# Designing an antibody Fv against Massilia TonB

This site on TonB from Massilia poses a problem of mixed chemistry. Aromatic and aliphatic side chains from helices and strands lie among charged residues and loops, so a binder has to cover nonpolar surface while leaving polar groups with a partner or with access to water.

Target sequence: MPDSVTTEPVVNFKSCRKPEYPPQALAAKVEGTVTLAFLVRADGTVREVVVRKTSGNASLDETARAALAKCRFQPGTVNGAPKEQWTELKYAWVPE

Starting Fv: VH: EVQLVESGGGLVQPGGSLRLSCAASGFRLRYYDMSWVRQAPGKGLEWVSVIYKDGRTNYADSVKGRFTISRHNSKNTLYLQMNSLRAEDTAVYYCARAQQGFKVWGQGTTVTVSS VL: DIVMTQSPSFLSASVGDRVTITCRASQGVDESSLAWYQQKPGKAPKLLIYAAIFLASGVPSRFSGSGSGTEFTLTISSLQPEDFATYYCQQYDESLTFTFGQGTKLEIK

Here is the predicted structure of the unmutated complex.
């Protein structure tokens, strides 16, 4: 018999700051996908953001990390109660 | 393992009724919004209905008044009651977990409405 | 209801190509409510992108999403043999109906 049920945090994209392409990376058409892990508090704010998998470019990674650290989330739950949890977002940098 | 399994599809005459079931495992339905999506042969995806975790429901105009979405939380099962069926309701019916995008899908159950 | 229109409806491409699929909405769509799906024959759809730009778990990094307002794109940076499928966009704002585009079939040239 399962004793607990968890749900994952859900990002509120409207609360996020859109990452701006670093000018040198854009000019060089550097692209890649960064995986960011977010420690989401019970109130939906972000305590910590780490780069879990690099895009291959440190500037792209840090730009995404800093901008997306502003995101708010619907918090994750344990048996319906909000609880601090990690979640991941993968952000793809693609020059337009 | 998170899984959705649809059942209850079959052949039915126009004007008939059919009840679809979607059994969930690996998670509790009560914590998620759930949806039905259908796909007619050779056609695209069409959203049918949603039930939110708070119990509110909504329907596509094409099925409003004829279809009813419901769930039984203790059985962890989602249902779609389909009444007054028409030929254009012929499709594969999928259930899906409808939180941020439809991340979890069943494999579908086929409904054929034909004389 | 909001109408989601994909272009092209059909695309023929070669392995290694860069492919872009466009989804246009009849009215503005919040980026937080835009998804992309891949569907292979006889299979259920698979979520690729949610909130217009985030990759779903297990999705290869060659997939990316972009756009805002009424126009959104899905890009495959280097097409692989397993990417030949039909692709759908979807808006899923709770205040609106959940609407899919009509699909884009991507076939091998």
């Amino acid at each position: 018999m399962p004793d607990s049920v968890t749900t994952e945090p859900v990002v509120n994209f409207k609360s996020c700051r859109k990452p701006e392409y670093p000018p040198q990376a854009l000019a060089a058409k550097v692209e890649g996908t960064v995986t960011l892990a977010f420690l989401v508090r019970a109130d939906g704010t972000v305590r910590e953001v780490v780069v879990r998998k690099t895009s291959g470019n440190a500037s792209l990674d840090e730009t995404a990390r800093a901008a997306l650290a502003k995101c708010r989330f619907q918090p994750g739950t344990v048996n319906g109660a909000p609880k601090e949890q990690w979640t991941e977002l993968k952000y793809a940098w693609v020059p337009e | 393992e998170v899984q959705l399994v649809e059942s209850g599809g079959g052949l039915v005459q126009p004007g008939g009724s059919l009840r679809l079931s979607c059994a969930a495992s690996g998670f509790r339905l009560r914590y998620y919004d759930m949806s039905w999506v259908r796909q007619a042969p050779g056609k695209g995806l069409e959203w049918v209905s949603v039930i939110y975790k708070d119990g509110r429901t909504n329907y596509a105009d094409s099925v409003k008044g004829r279809f009813t979405i419901s769930r039984h939380n203790s059985k962890n099962t989602l249902y779609l009651q389909m009444n007054s069926l028409r030929a254009e309701d012929t499709a594969v019916y999928y259930c899906a977990r409808a939180q941020q995008g439809f991340k979890v899908w069943g494999q579908g159950t086929t409904v054929t409405v034909s004389s | 209801d909001i109408v989601m229109t994909q272009s092209p409806s059909f695309l023929s491409a070669s392995v290694g190509d860069r492919v872009t699929i466009t989804c246009r909405a009849s009215q503005g769509v919040d980026e937080s409510s835009l998804a992309w799906y891949q569907q292979k024959p006889g299979k259920a759809p698979k979520l690729l992108i949610y909130a217009a730009i985030f990759l779903a778990s297990g999705v290869p990094s060659r997939f990316s999403g972009s756009g805002s307002g009424t126009e959104f794109t899905l890009t495959i940076s280097s097409l692989q043999p397993e990417d030949f499928a039909t692709y759908y966009c979807q808006q899923y704002d709770e205040s609106l109906t959940f609407t899919f585009g009509q699909g884009t079939k991507l076939e091998i040239k």

Numbering is sequential along each chain and follows no antibody scheme. All structures are computed, and each effect on binding is a judgement drawn from a prediction model's rating of the interface, with nothing measured. Each candidate is made from the parent, the best design so far, and compared with it.

1. Heavy-chain Q100→N is predicted to weaken binding. In the parent, this CDR-H3 glutamine rests against target V10; with asparagine, the model cannot place the antibody confidently. The amide survives but sits one methylene closer to the backbone, which suggests that reach matters here. The parent is kept.

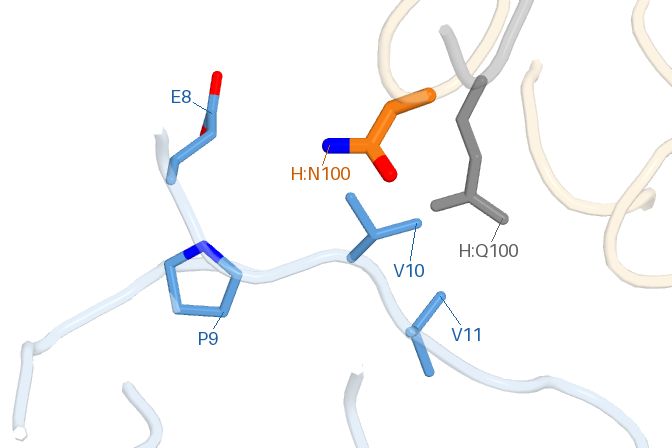
Heavy-chain Q100→N, with the old side chain in gray, the new one in orange, and target E8, P9, V10 and V11 in blue. These views use one predicted model apiece and draw its polar contacts as dashes; the text goes by what most predictions agree on, which may be fewer bonds.

2. Heavy-chain Y31→P is predicted to be neutral. The CDR-H1 tyrosine touches target V5, T7 and G80, and proline keeps the first two. Its compact ring apparently supplies enough nonpolar surface for this loop, but the mutation is not carried forward.

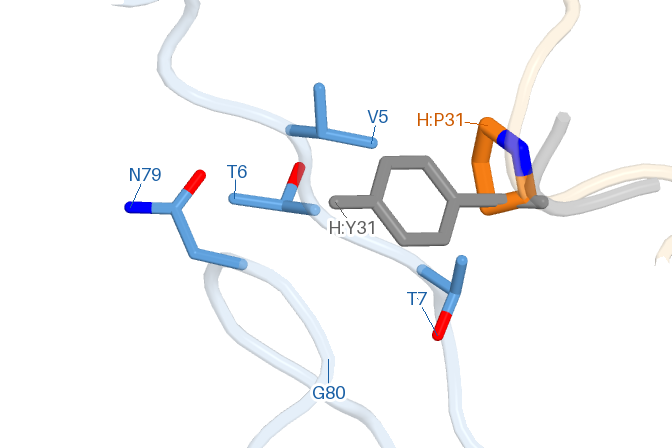
Heavy-chain Y31→P beside target V5, T6, T7, N79 and G80.

3. With light-chain A56→F, the modelled interface improves, and this candidate becomes the parent. Both side chains only graze target K90 from CDR-L2, so direct contact does not explain the gain. The effect may be indirect: target F13 gains heavy-chain Q100 and light-chain Y50 as neighbours while losing light-chain E31 and I53.

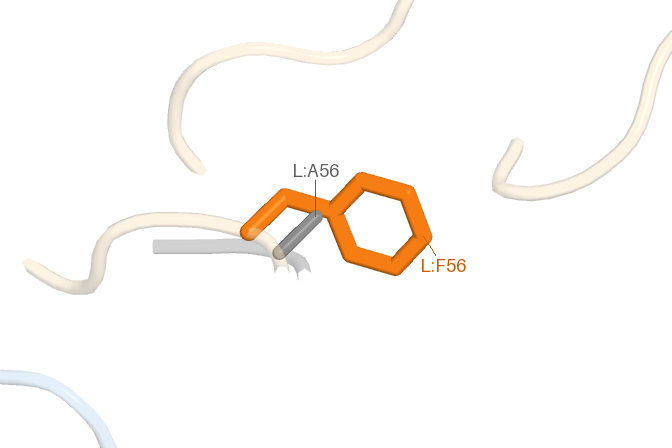
Light-chain A56→F, with no target residue near enough to be drawn.

4. Heavy-chain Y32→R ranks worse and is set aside. Arginine keeps the CDR-H1 tyrosine's contact with target T7 and adds a salt bridge to target E8, while heavy-chain N76 meets target M1. The ion pair may not repay the costs of shedding water and giving up tyrosine's particular fit.

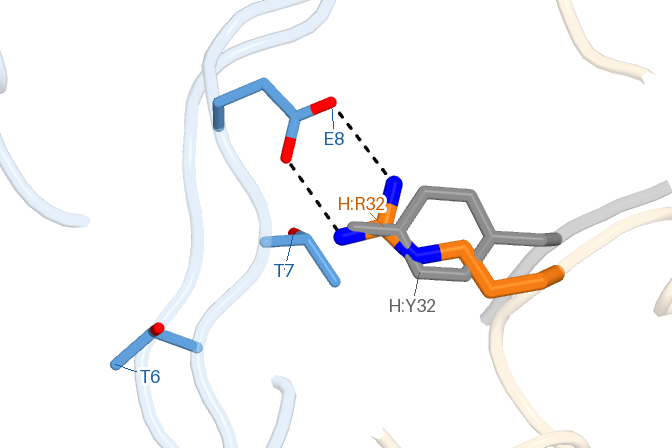
Heavy-chain Y32→R near target T6, T7 and E8.

5. Heavy-chain Q100→Y is far less likely to bind, by the model. In the current parent, glutamine lies against target V10 and F13 and hydrogen-bonds to the backbone of target V11. Tyrosine yields no reliable binding geometry. Together with the asparagine result, this suggests a need for an amide at glutamine's length, and glutamine stays.

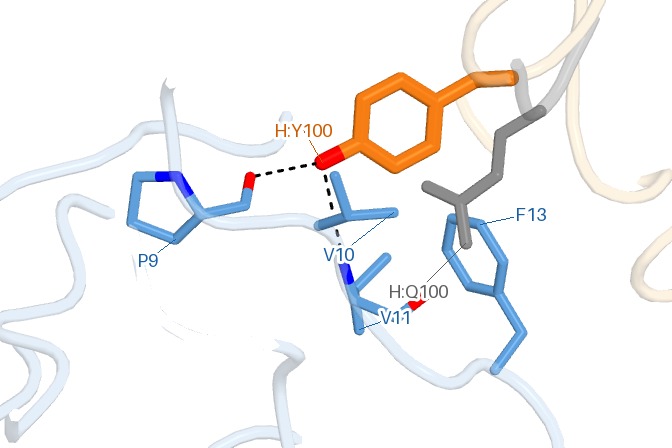
Heavy-chain Q100→Y with target P9, V10, V11 and F13.

6. Light-chain F54→L is predicted to be strongly deleterious. The CDR-L2 phenylalanine nestles among target F13, L68, L89 and Y91, a hydrophobic patch spanning helices and strand. With leucine, the arrangement of the complex becomes uncertain. Hydrophobicity alone seems insufficient without the shape of the phenyl ring, which is retained.

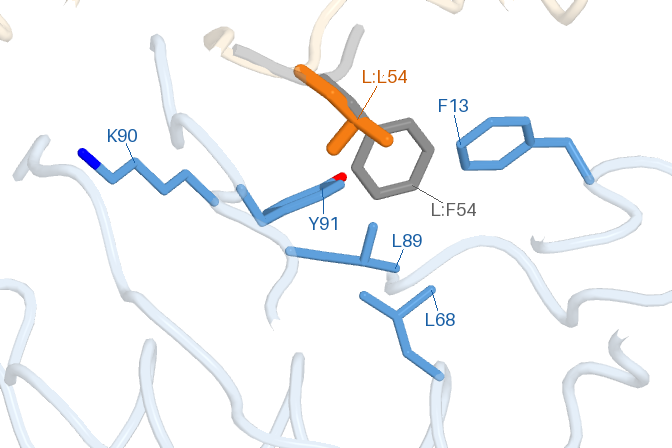
Light-chain F54→L among target F13, L68, L89, K90 and Y91.

7. Light-chain L55→Y ranks far worse, leaving the parent unchanged. This CDR-L2 leucine leans on target K90, and their backbones share a hydrogen bond. The model finds no convincing placement for the tyrosine variant. A bulkier side chain could prevent the close approach that backbone pairing requires.

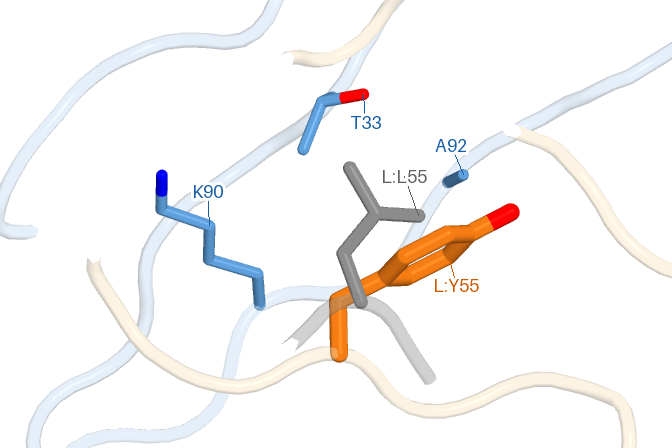
Light-chain L55→Y alongside target T33, K90 and A92.

8. Heavy-chain K53→N is predicted to weaken binding greatly and is dropped. Lysine extends from CDR-H2 to hydrogen-bond with target Q74, whereas asparagine leaves the docking unresolved. Asparagine can also donate hydrogen bonds, so the missing property is plausibly length or positive charge.

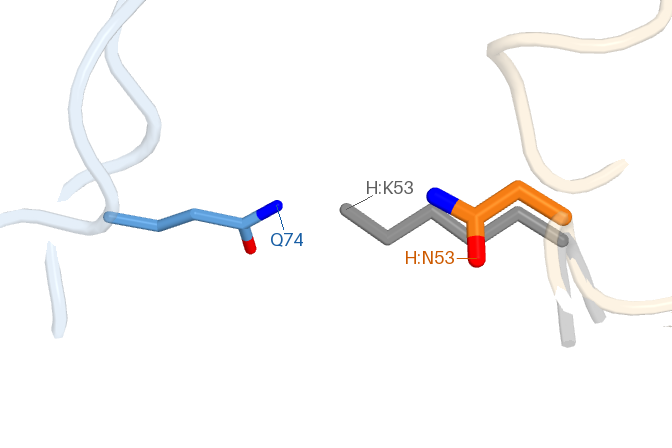
Heavy-chain K53→N and target Q74.

9. After light-chain D30→L, the modelled interface deteriorates sharply. The CDR-L1 aspartate contacts target K14 and forms a salt bridge with it; no dependable complex emerges with leucine. Placing hydrocarbon where a carboxylate balances the lysine's charge is a likely cause. Aspartate is kept.

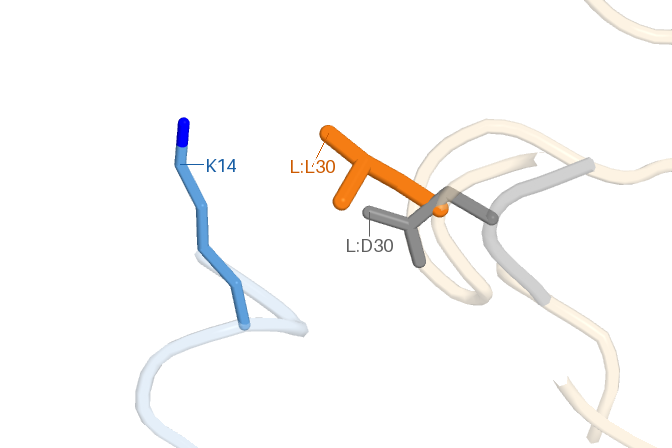
Light-chain D30→L next to target K14.

10. Light-chain S32→Y is predicted to strengthen binding greatly, giving a new parent. Serine in CDR-L1 touches only target F13, while tyrosine spans target F13 and K14, and light-chain D30 gives up its packing against that lysine. The broad ring probably covers more of this helix, suiting both its phenyl group and the lysine's hydrocarbon stem.

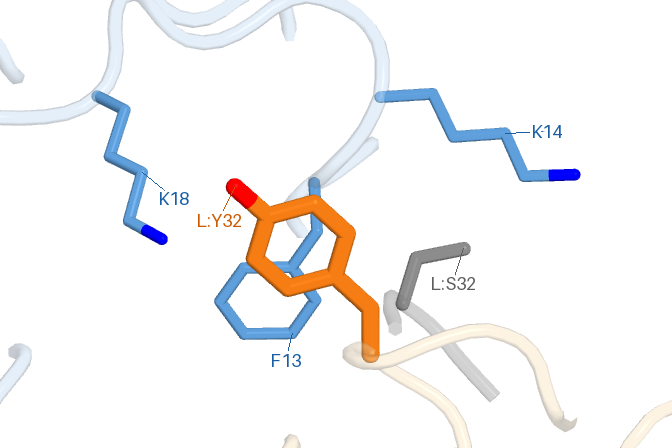
Light-chain S32→Y with target F13, K14 and K18.

11. Heavy-chain Y32→F makes the candidate much less likely to bind, by the model. Tyrosine sits against target T7, but phenylalanine holds no consistent target contact, and light-chain S64 loses target V94. Since arginine also ranks worse here, the ring and hydroxyl may be needed together, although no hydrogen bond to the target accounts for this. Tyrosine remains.

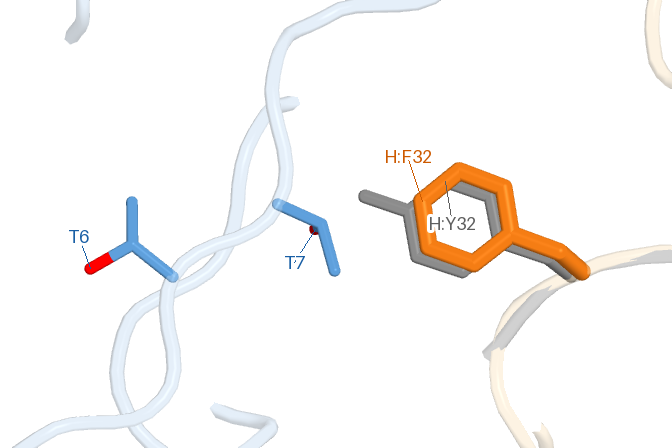
Heavy-chain Y32→F beside target T6 and T7.

12. Light-chain F54→W ranks far worse and is discarded. Tryptophan keeps all of phenylalanine's partners and adds target K90. Elsewhere, however, light-chain E31 loses its salt bridge to target K18, and light-chain S64 parts from target V94. The larger ring may shift the whole Fv; with the leucine result, this points to a close shape match for phenylalanine.

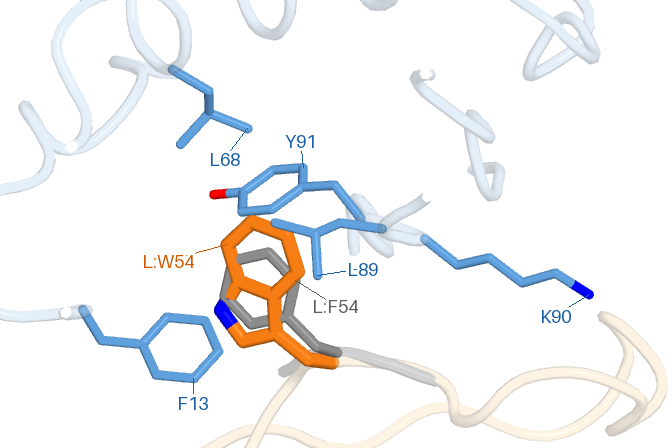
Light-chain F54→W among target F13, L68, L89, K90 and Y91.

13. Light-chain I53→H is predicted to be beneficial and enters the parent. Histidine preserves isoleucine's contact with target Y91, and its backbone now hydrogen-bonds to that of target A92. Light-chain L55 also reaches target T33, though light-chain Y32 loses target K14. Removing a β-branched side chain may let CDR-L2 align better with the target strand.

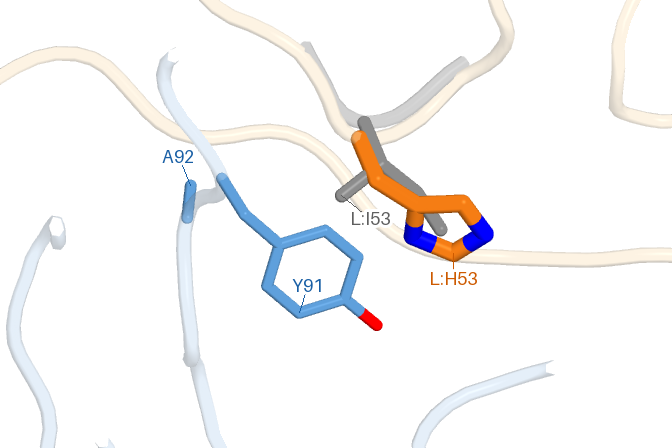
Light-chain I53→H near target Y91 and A92.

14. With light-chain A51→L, the modelled interface deteriorates, so alanine stays. Either residue contacts target F13 from CDR-L2, but with leucine, heavy-chain Q100 and light-chain Y50 lose that ring, suggesting crowding. New contacts from heavy-chain Q100 to target V10 and light-chain Y32 to target K14 apparently do not compensate.

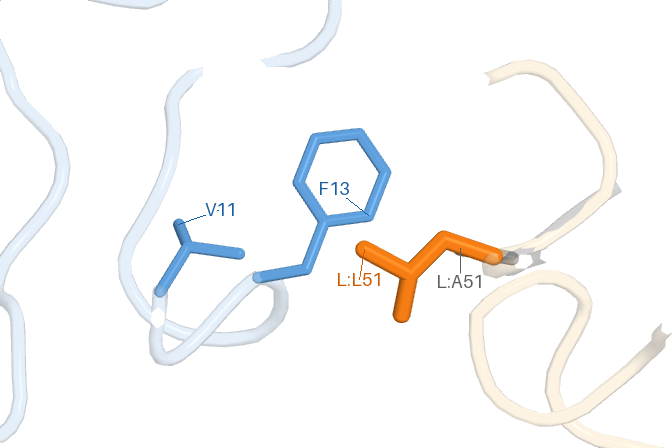
Light-chain A51→L with target V11 and F13.

15. Light-chain Y50→S is predicted to be strongly deleterious and is not adopted. This framework position still touches target F13, and light-chain Y32 regains target K14. Yet heavy-chain Y31 loses target V5, and light-chain S64 loses target V94. These scattered losses suggest that tyrosine's bulk helps orient the Fv.

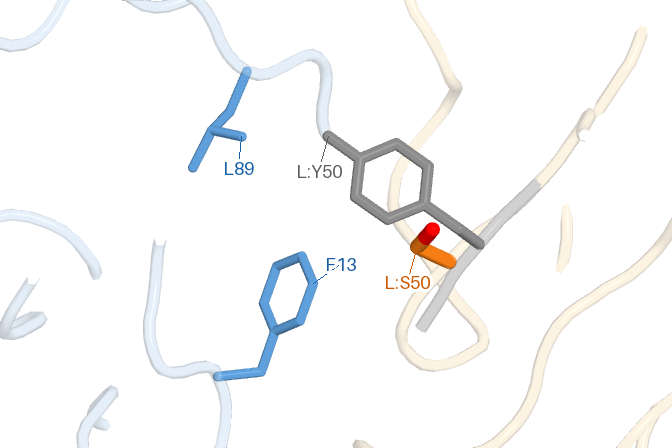
Light-chain Y50→S beside target F13 and L89.

The best design carries light-chain S32→Y/I53→H/A56→F. It ranks far better than the start, and its interface is predicted with confidence.

Final Fv: VH: EVQLVESGGGLVQPGGSLRLSCAASGFRLRYYDMSWVRQAPGKGLEWVSVIYKDGRTNYADSVKGRFTISRHNSKNTLYLQMNSLRAEDTAVYYCARAQQGFKVWGQGTTVTVSS VL: DIVMTQSPSFLSASVGDRVTITCRASQGVDEYSLAWYQQKPGKAPKLLIYAAHFLFSGVPSRFSGSGSGTEFTLTISSLQPEDFATYYCQQYDESLTFTFGQGTKLEIK

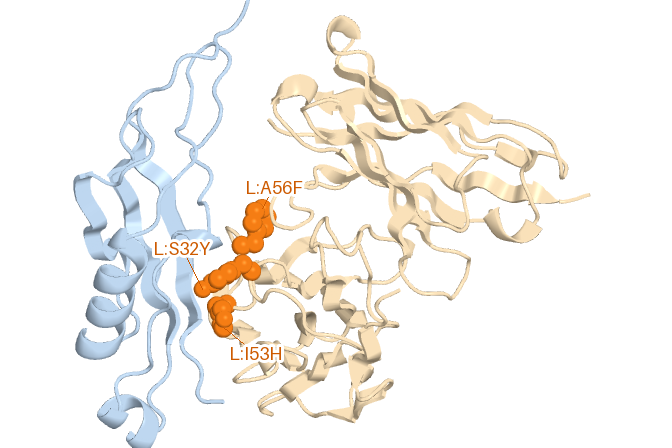
The whole final complex, with the target pale blue, the binder pale orange and the side chains of light-chain S32→Y/I53→H/A56→F as orange spheres.

The predictions favor a binder that surrounds target F13 and pairs with the nearby strand. On the light chain, that means phenylalanine at 54 in the hydrophobic patch, tyrosines at 32 and 50, and a small residue at 51. Light-chain H53 and L55 supply backbone hydrogen bonds to target A92 and K90, while light-chain F56 is favored without a clear direct contact.

Around this core, the model prefers polar side chains of particular reach: heavy-chain Q100 for the backbone of target V11, heavy-chain K53 for target Q74, and light-chain D30 near target K14. It also prefers tyrosine at heavy-chain 32, whereas heavy-chain 31 tolerates proline. The predictions argue against resizing light-chain F54, enlarging light-chain A51 or L55, and shortening or removing those polar groups. They also caution against equating added contacts with improvement, since a local gain can come with a poorer fit elsewhere.